Engineer: This site on a Verrucomicrobiota phosphoesterase mixes an exposed strand edge, hydrophobic patches and charged side chains. How does a minibinder satisfy all three?

The target: MTTIGILSDNHSDWSPGIAEALAGVDAIIHAGDIGPYQIISELEAIAPTTVVLGNTDGDLPINETAVTTLGGKKFFVQHIVEPYRLEAPLRERLNRVQPDVVVFGHTHKPFCETVNGILFLNPGSVTRPRGQHPPSLVRLTIESDELKPQFIEM

The starting binder: MSELEKLKKVFEDFVKEKYKNIKKNQKIKISVYTEDGKIKMFIADIYNPDTEESIDLVYSLKTVLKLYEKSLKQ

Predicted starting complex, target first:
């Protein structure tokens, strides 16, 4: 059993509840719009952390995409994704990579749907939700080849 | 060797040890993020051209300093 903490869109804000919600995870994915490097340091202190740049992030020396395998599942991470309107470069990249999960952010709204065999997962904003959504993150459990996302309200 | 070079080497050794049973052709690039001339983070950019796996592992200066202290006890 592997548990992945998934969060996005801190926008330079941090709360102690984030660390509590991520307690005991095996790895963390942050889908961008982080803010200062200190947020990455807080996450790294909890578990190995994969991060990507969001559209509001500045000079951090990290990539805009990540491809990694966690718990036997392949993850593609990019901040801006429209699951029903994939732009051609992204669609071609996903066809080559063939991920099990696409993790994204940007909209500050939770999203969790399987589209063309890929689980598209947006954890919402952990600090600054939009619409009538609460701030949230996801604990994704991988067990017996099954993906079990759990949204956690902050 | 400068203090920065010592820290980079310790970090590089740690990343290579952590990934020592890794896939062929994996590339590791170490970089350092500074702010106002002060070291803030160490980054390992790990890329495999055969599998297209690509990840940035980010570690705080505090974590790398702990690794350095451990290396002195060996």
């Amino acid at each position: 059993m592997t548990t992945i903490g998934i969060l996005s869109d801190n926008h330079s804000d941090w709360s102690p509840g984030i660390a509590e919600a991520l307690a005991g995870v095996d790895a963390i994915i942050h889908a961008g719009d982080i803010g200062p490097y200190q947020i990455i340091s807080e996450l790294e202190a909890i578990a190995p952390t994969t991060v990507v740049l969001g559209n509001t992030d500045g000079d951090l020396p990290i990539n805009e995409t990540a491809v990694t395998t966690l718990g036997g599942k392949k993850f593609f991470v990019q901040h801006i994704v429209e699951p029903y309107r994939l732009e051609a470069p992204l669609r071609e990249r996903l066809n080559r990579v063939q991920p099990d999960v696409v993790v994204f952010g940007h909209t500050h709204k939770p999203f969790c749907e399987t589209v063309n065999g890929i689980l598209f997962l947006n954890p919402g904003s952990v600090t600054r939700p939009r619409g009538q959504h609460p701030p949230s993150l996801v604990r994704l459990t991988i067990e017996s080849d099954e993906l079990k996302p759990q949204f956690i309200e902050m | 060797m400068s203090e920065l070079e010592k820290l980079k080497k310790v970090f590089e050794d740690f990343v290579k040890e952590k990934y020592k049973n890794i896939k062929k052709n994996q590339k590791i690039k170490i970089s350092v993020y500074t702010e106002d001339g002060k070291i803030k983070m160490f980054i390992a950019d790990i890329y495999n051209p055969d599998t297209e796996e690509s990840i940035d592992l980010v570690y705080s200066l505090k974590t790398v300093l702990k690794l350095y202290e451990k290396s002195l006890k060996q």

Analyst: Its third strand pairs with the target's edge, while side chains reach the surrounding loops and helices. All structures and binding effects here are computed, not measured.

Engineer: Binder Lys40 rests on target Tyr37, and Thr63 hydrogen-bonds to target Glu44. Does Lys40→Arg + Thr63→Ser favour binding?

Analyst: It is predicted to, and becomes the parent, the best design so far. Ser63 keeps the bond, while Arg40 both packs against and hydrogen-bonds to Tyr37. That may explain the gain, though neither substitution is isolated.

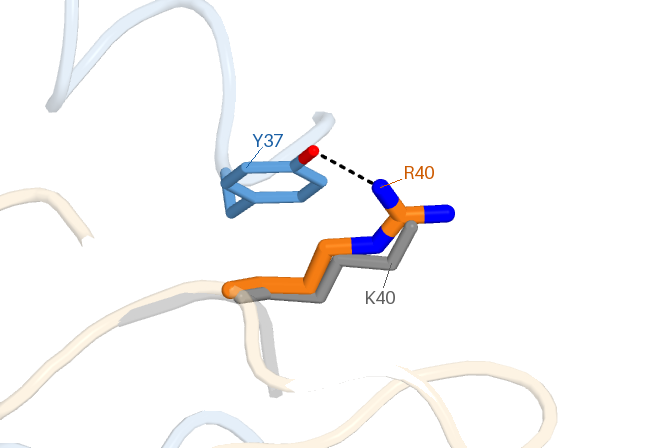
Lys40→Arg beside target Tyr37, with the old side chain gray, the new orange and target residues blue. Each close-up shows one of several predicted models, with close polar atoms joined by dashes; only those that persist from model to model count as bonds in the text.

Engineer: Met41 packs against target Tyr37 and Ile40; Ser60 grazes target Ser41 and Glu44. Where does Met41→Ser + Ser60→Asn land?

Analyst: Far below the parent, with no reliable predicted pose. Losing methionine's hydrophobic bulk is one plausible cause.

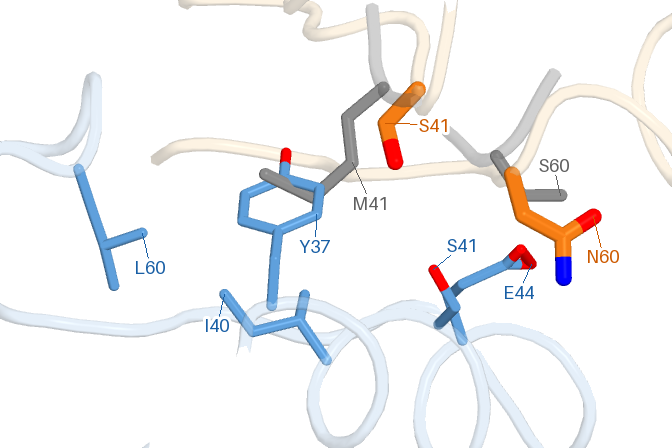
Met41→Ser + Ser60→Asn near target Tyr37, Ile40, Ser41 and Glu44.

Engineer: Glu53 hydrogen-bonds to target Thr69. Does Glu53→Lys outperform the parent?

Analyst: No, it is predicted to do far worse, and its placement is uncertain. A positive charge may sit poorly near the target's arginines.

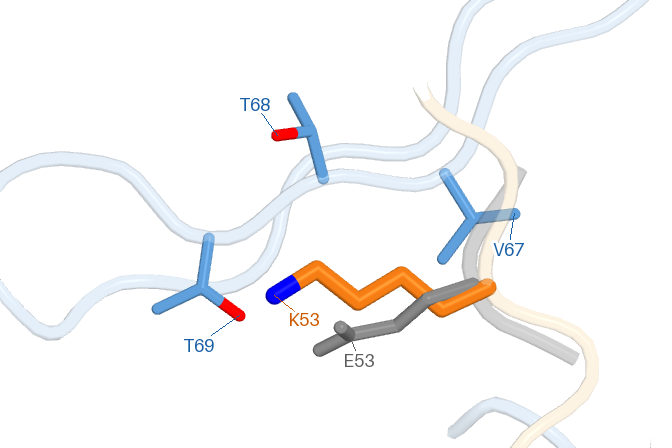
Glu53→Lys overlaid on the parent's pose, near target Val67, Thr68 and Thr69.

Engineer: Is Glu53→Gln + Tyr59→Asn + Ser60→Thr harmful or helpful? It alters that same residue, its fellow strand residue Ser60, and a ring lying against target Glu44.

Analyst: Very harmful in the prediction, which finds no convincing arrangement. A charge and an aromatic surface vanish together, so the cause is unclear.

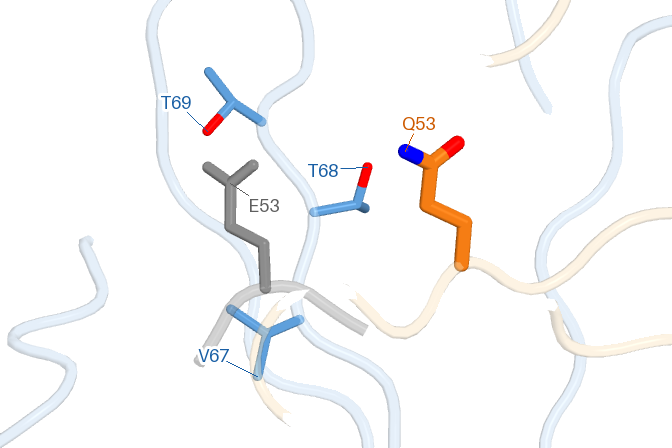
Glu53→Gln overlaid on the parent's pose, near target Val67, Thr68 and Thr69.

Engineer: Asp56 touches target Ile62 and Asn63, bonding to the latter's backbone. What does Asp56→Gln do?

Analyst: It favours predicted binding and is carried forward. Gln56 bonds to the backbones of both target Pro61 and Asn63, probably because its amide reaches farther and can donate hydrogen bonds. Binder Met41 gains contact with Pro61, while Glu53 loses its Thr69 bond.

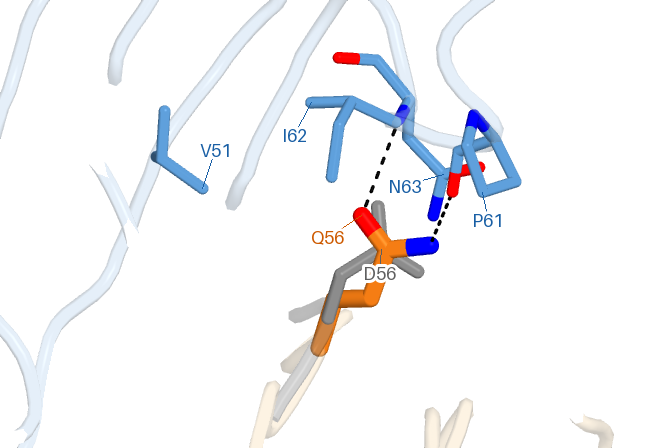
Asp56→Gln among target Val51, Pro61, Ile62 and Asn63.

Engineer: Ile43 meets target Pro61, Glu52 forms salt bridges with target Arg93 and Arg96, and Ile55 touches target Thr68. Where does Ile43→Asp + Glu52→Arg + Ile55→Phe fall?

Analyst: Far below the parent, without a dependable modelled complex. Arginine facing arginines and aspartate against proline both look unfavourable, and phenylalanine may crowd its site.

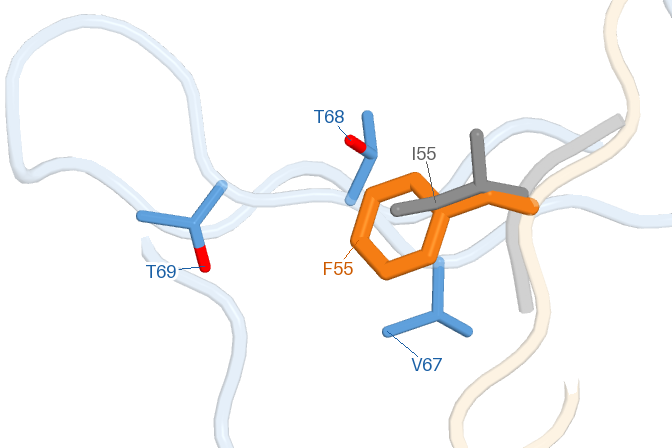
Ile55→Phe overlaid on the parent's pose, near target Val67, Thr68 and Thr69.

Engineer: Ser63 bonds to target Glu44. Does Ser63→Ala beat the parent?

Analyst: No, it is predicted to underperform. Alanine makes no stable contact, suggesting that the hydroxyl matters.

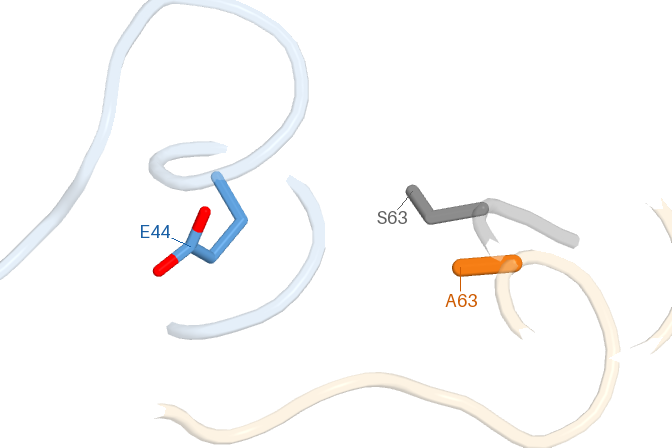
Ser63→Ala beside target Glu44.

Engineer: Met41 covers target Tyr37, Ile40 and Pro61; Glu53 skims target Val67 and Thr69; Tyr59 lies against target Glu44. Does Met41→Val + Glu53→Val + Tyr59→Arg help or harm?

Analyst: It harms the modelled complex greatly, leaving the pose unresolved. Valine may be too short at 41, but any of the three could be responsible.

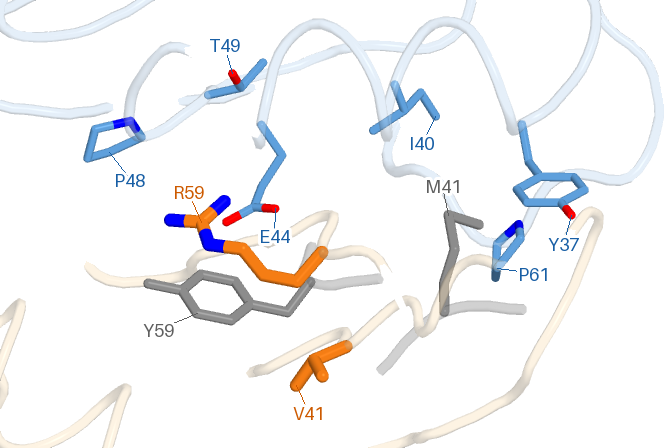
Met41→Val + Tyr59→Arg overlaid on the parent's pose, near target Tyr37, Ile40, Glu44 and Pro61.

Engineer: Ser54 pairs backbone to backbone with target Val67. How does Ser54→Glu affect binding?

Analyst: It strongly favours predicted binding, giving a new parent. Glu54 retains the pairing, packs along target Thr65, Ala66 and Val67, hydrogen-bonds to Thr65 and forms a salt bridge with Arg93. Length and negative charge seem to work together.

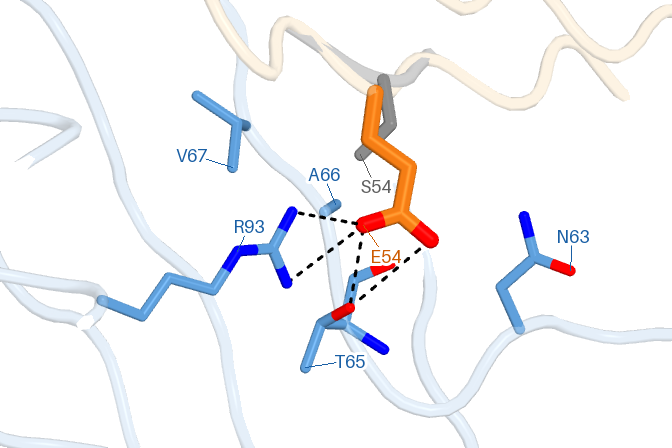
Ser54→Glu among target Asn63, Thr65, Ala66, Val67 and Arg93.

Engineer: Tyr33 rests on target Leu60 and Pro61, and binder Ser60 now bonds to target Glu44. Where does Tyr33→Phe + Ser60→Ile rank?

Analyst: Far below the parent in the prediction. Phe33 keeps only Pro61, and Ile60 touches target Ser41 instead of bonding to Glu44. Binder Ser63 and Ile55 also lose their contacts, suggesting a wider shift.

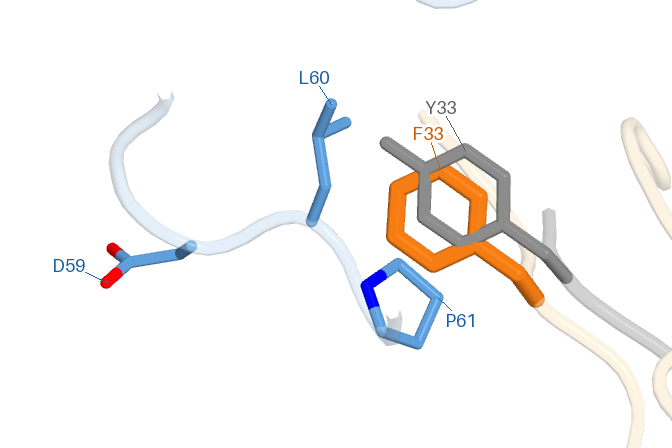
Tyr33→Phe beside target Asp59, Leu60 and Pro61.

Engineer: Arg40 engages target Tyr37, and Asp45 hydrogen-bonds to target Asn63. Does Arg40→Gln + Asp45→Ala outperform the parent?

Analyst: No, predicted binding is far worse. Gln40 preserves the packing and bond to Tyr37, whereas Ala45 has no lasting partner. The missing Asn63 bond is a likely contributor, though arginine's charge may count too.

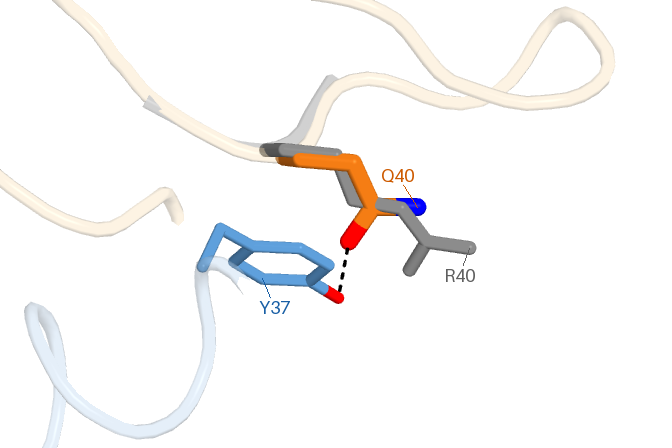
Arg40→Gln beside target Tyr37.

Engineer: Glu52 pairs with the two target arginines, Ile55 with target Thr68, and Val58 with target Ile40. Is Glu52→Arg + Ile55→Glu + Val58→Thr harmful or helpful?

Analyst: Very harmful, as modelled. Arg52 finds no steady partner, and Glu55 and Thr58 only brush the target. Binder Glu53 picks up Arg93, but Asp45 lets go of Asn63 and Glu54 of Thr65. Charge reversal and lost hydrophobic packing probably both hurt.

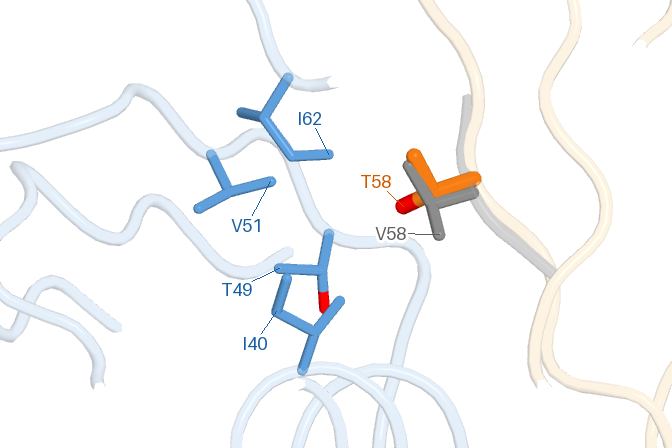
Val58→Thr among target Ile40, Thr49, Val51 and Ile62.

Engineer: Asp45 bonds to target Asn63, while Tyr59 and Ser63 meet target Glu44. What about Asp45→Glu + Tyr59→Phe + Ser63→Leu?

Analyst: It strongly disfavours predicted binding. Glu45 hardly reaches a contact with Asn63. Phe59 and Leu63 pack against Glu44, which loses its bonds to binder positions 60 and 63, plausibly leaving its charge unsatisfied. Tyr33 also leaves target Leu60.

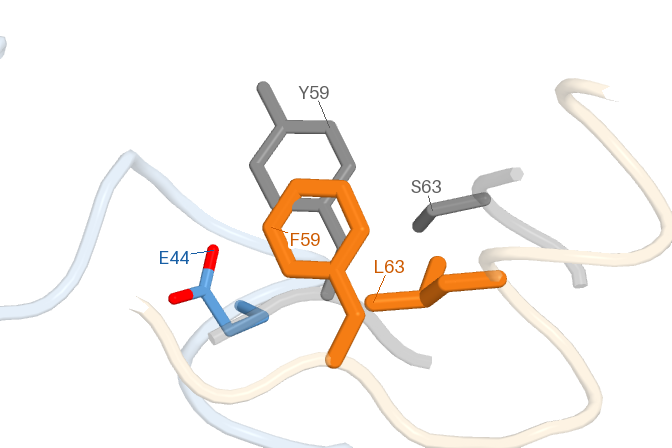
Tyr59→Phe + Ser63→Leu around target Glu44.

Engineer: Where does Asp45→Glu land alone, replacing that same Asn63 partner?

Analyst: Below the parent in the prediction, though less so than the triple. The hydrogen bond again disappears; the extra methylene probably misplaces the carboxylate.

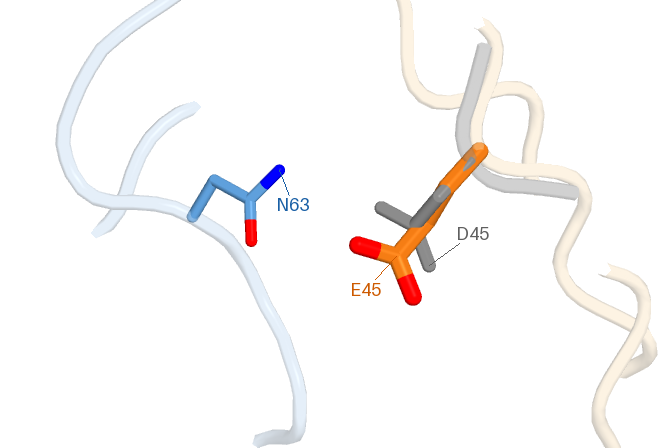
Asp45→Glu beside target Asn63.

Engineer: Glu54 spans target Thr65 to Val67 and reaches Arg93, while Ile55 touches target Thr68. Does Glu54→Asp + Ile55→Leu do better?

Analyst: No, it is predicted to do much worse. Asp54 keeps only the backbone pairing, and Leu55 scarcely meets target Val67 and Thr68. Aspartate appears too short, though leucine may share the cost.

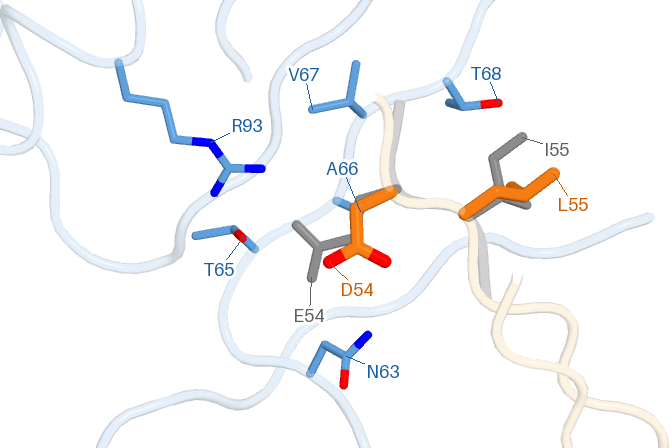
Glu54→Asp + Ile55→Leu near target Thr65, Val67, Thr68 and Arg93.

Engineer: Tyr33, Met41 and Ile43 all touch target Pro61, with Tyr33 also on Leu60 and Met41 on Tyr37 and Ile40. Does Tyr33→Trp + Met41→Leu + Ile43→Val help or harm?

Analyst: It helps the predicted complex and is kept. Trp33 adds packing on target Tyr37 and a bond to the backbone of target Asp59. Leu41 retains Tyr37 and Pro61, and Val43 retains Pro61. Binder Val58 gains target Ile62, while Ser60 loses its Glu44 bond. The larger indole may drive the gain, but it is not isolated.

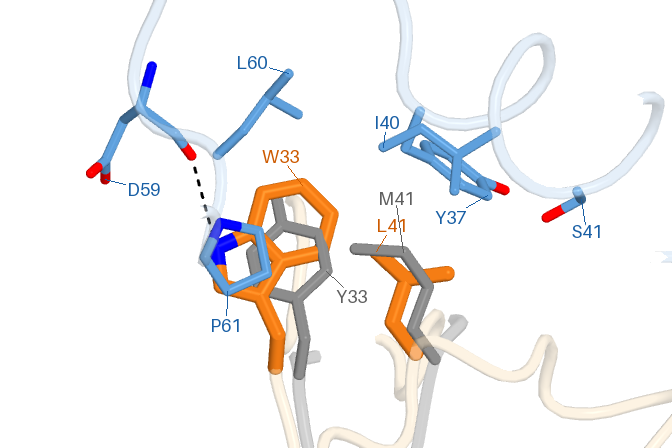
Tyr33→Trp + Met41→Leu near target Tyr37, Asp59, Leu60 and Pro61.

Engineer: Which design is best overall?

Analyst: That one, predicted to bind far better than the start, with a confident interface. It carries Tyr33→Trp + Lys40→Arg + Met41→Leu + Ile43→Val + Ser54→Glu + Asp56→Gln + Thr63→Ser.

Its sequence: MSELEKLKKVFEDFVKEKYKNIKKNQKIKISVWTEDGKIRLFVADIYNPDTEEEIQLVYSLKSVLKLYEKSLKQ

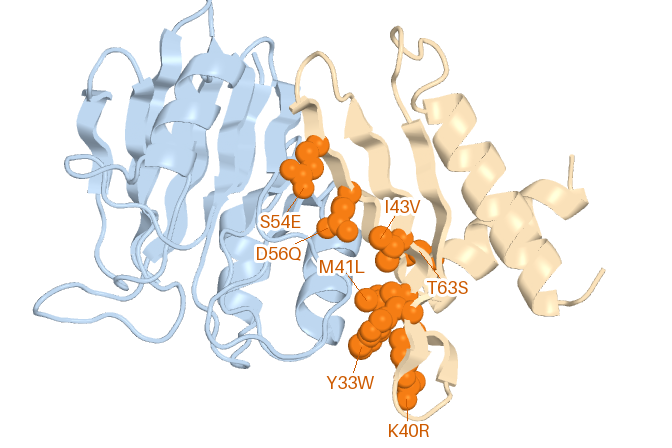
The final complex, with the target pale blue, the binder pale orange and substituted side chains as orange spheres.

Engineer: What does this target want from a binder?

Analyst: The predictions favour a strand paired with target Val67, carrying glutamates at binder positions 52 and 54 for target Arg93 and Arg96, and glutamine at 56 for the loop backbone. Binder Trp33, Arg40, Leu41 and Val43 cover the target's Tyr37 and Pro61 patch, with Ile55 and Val58 adding hydrophobic packing. Target Asn63 suits a short aspartate at 45, and target Glu44 a hydroxyl at 63, with Tyr59 alongside.

They disfavour lysine at 53 and lengthening Asp45 or removing the hydroxyl at 63. On evidence from combined substitutions, they also argue against arginine at 52, shortening Glu54, and making hydrophobic contacts polar.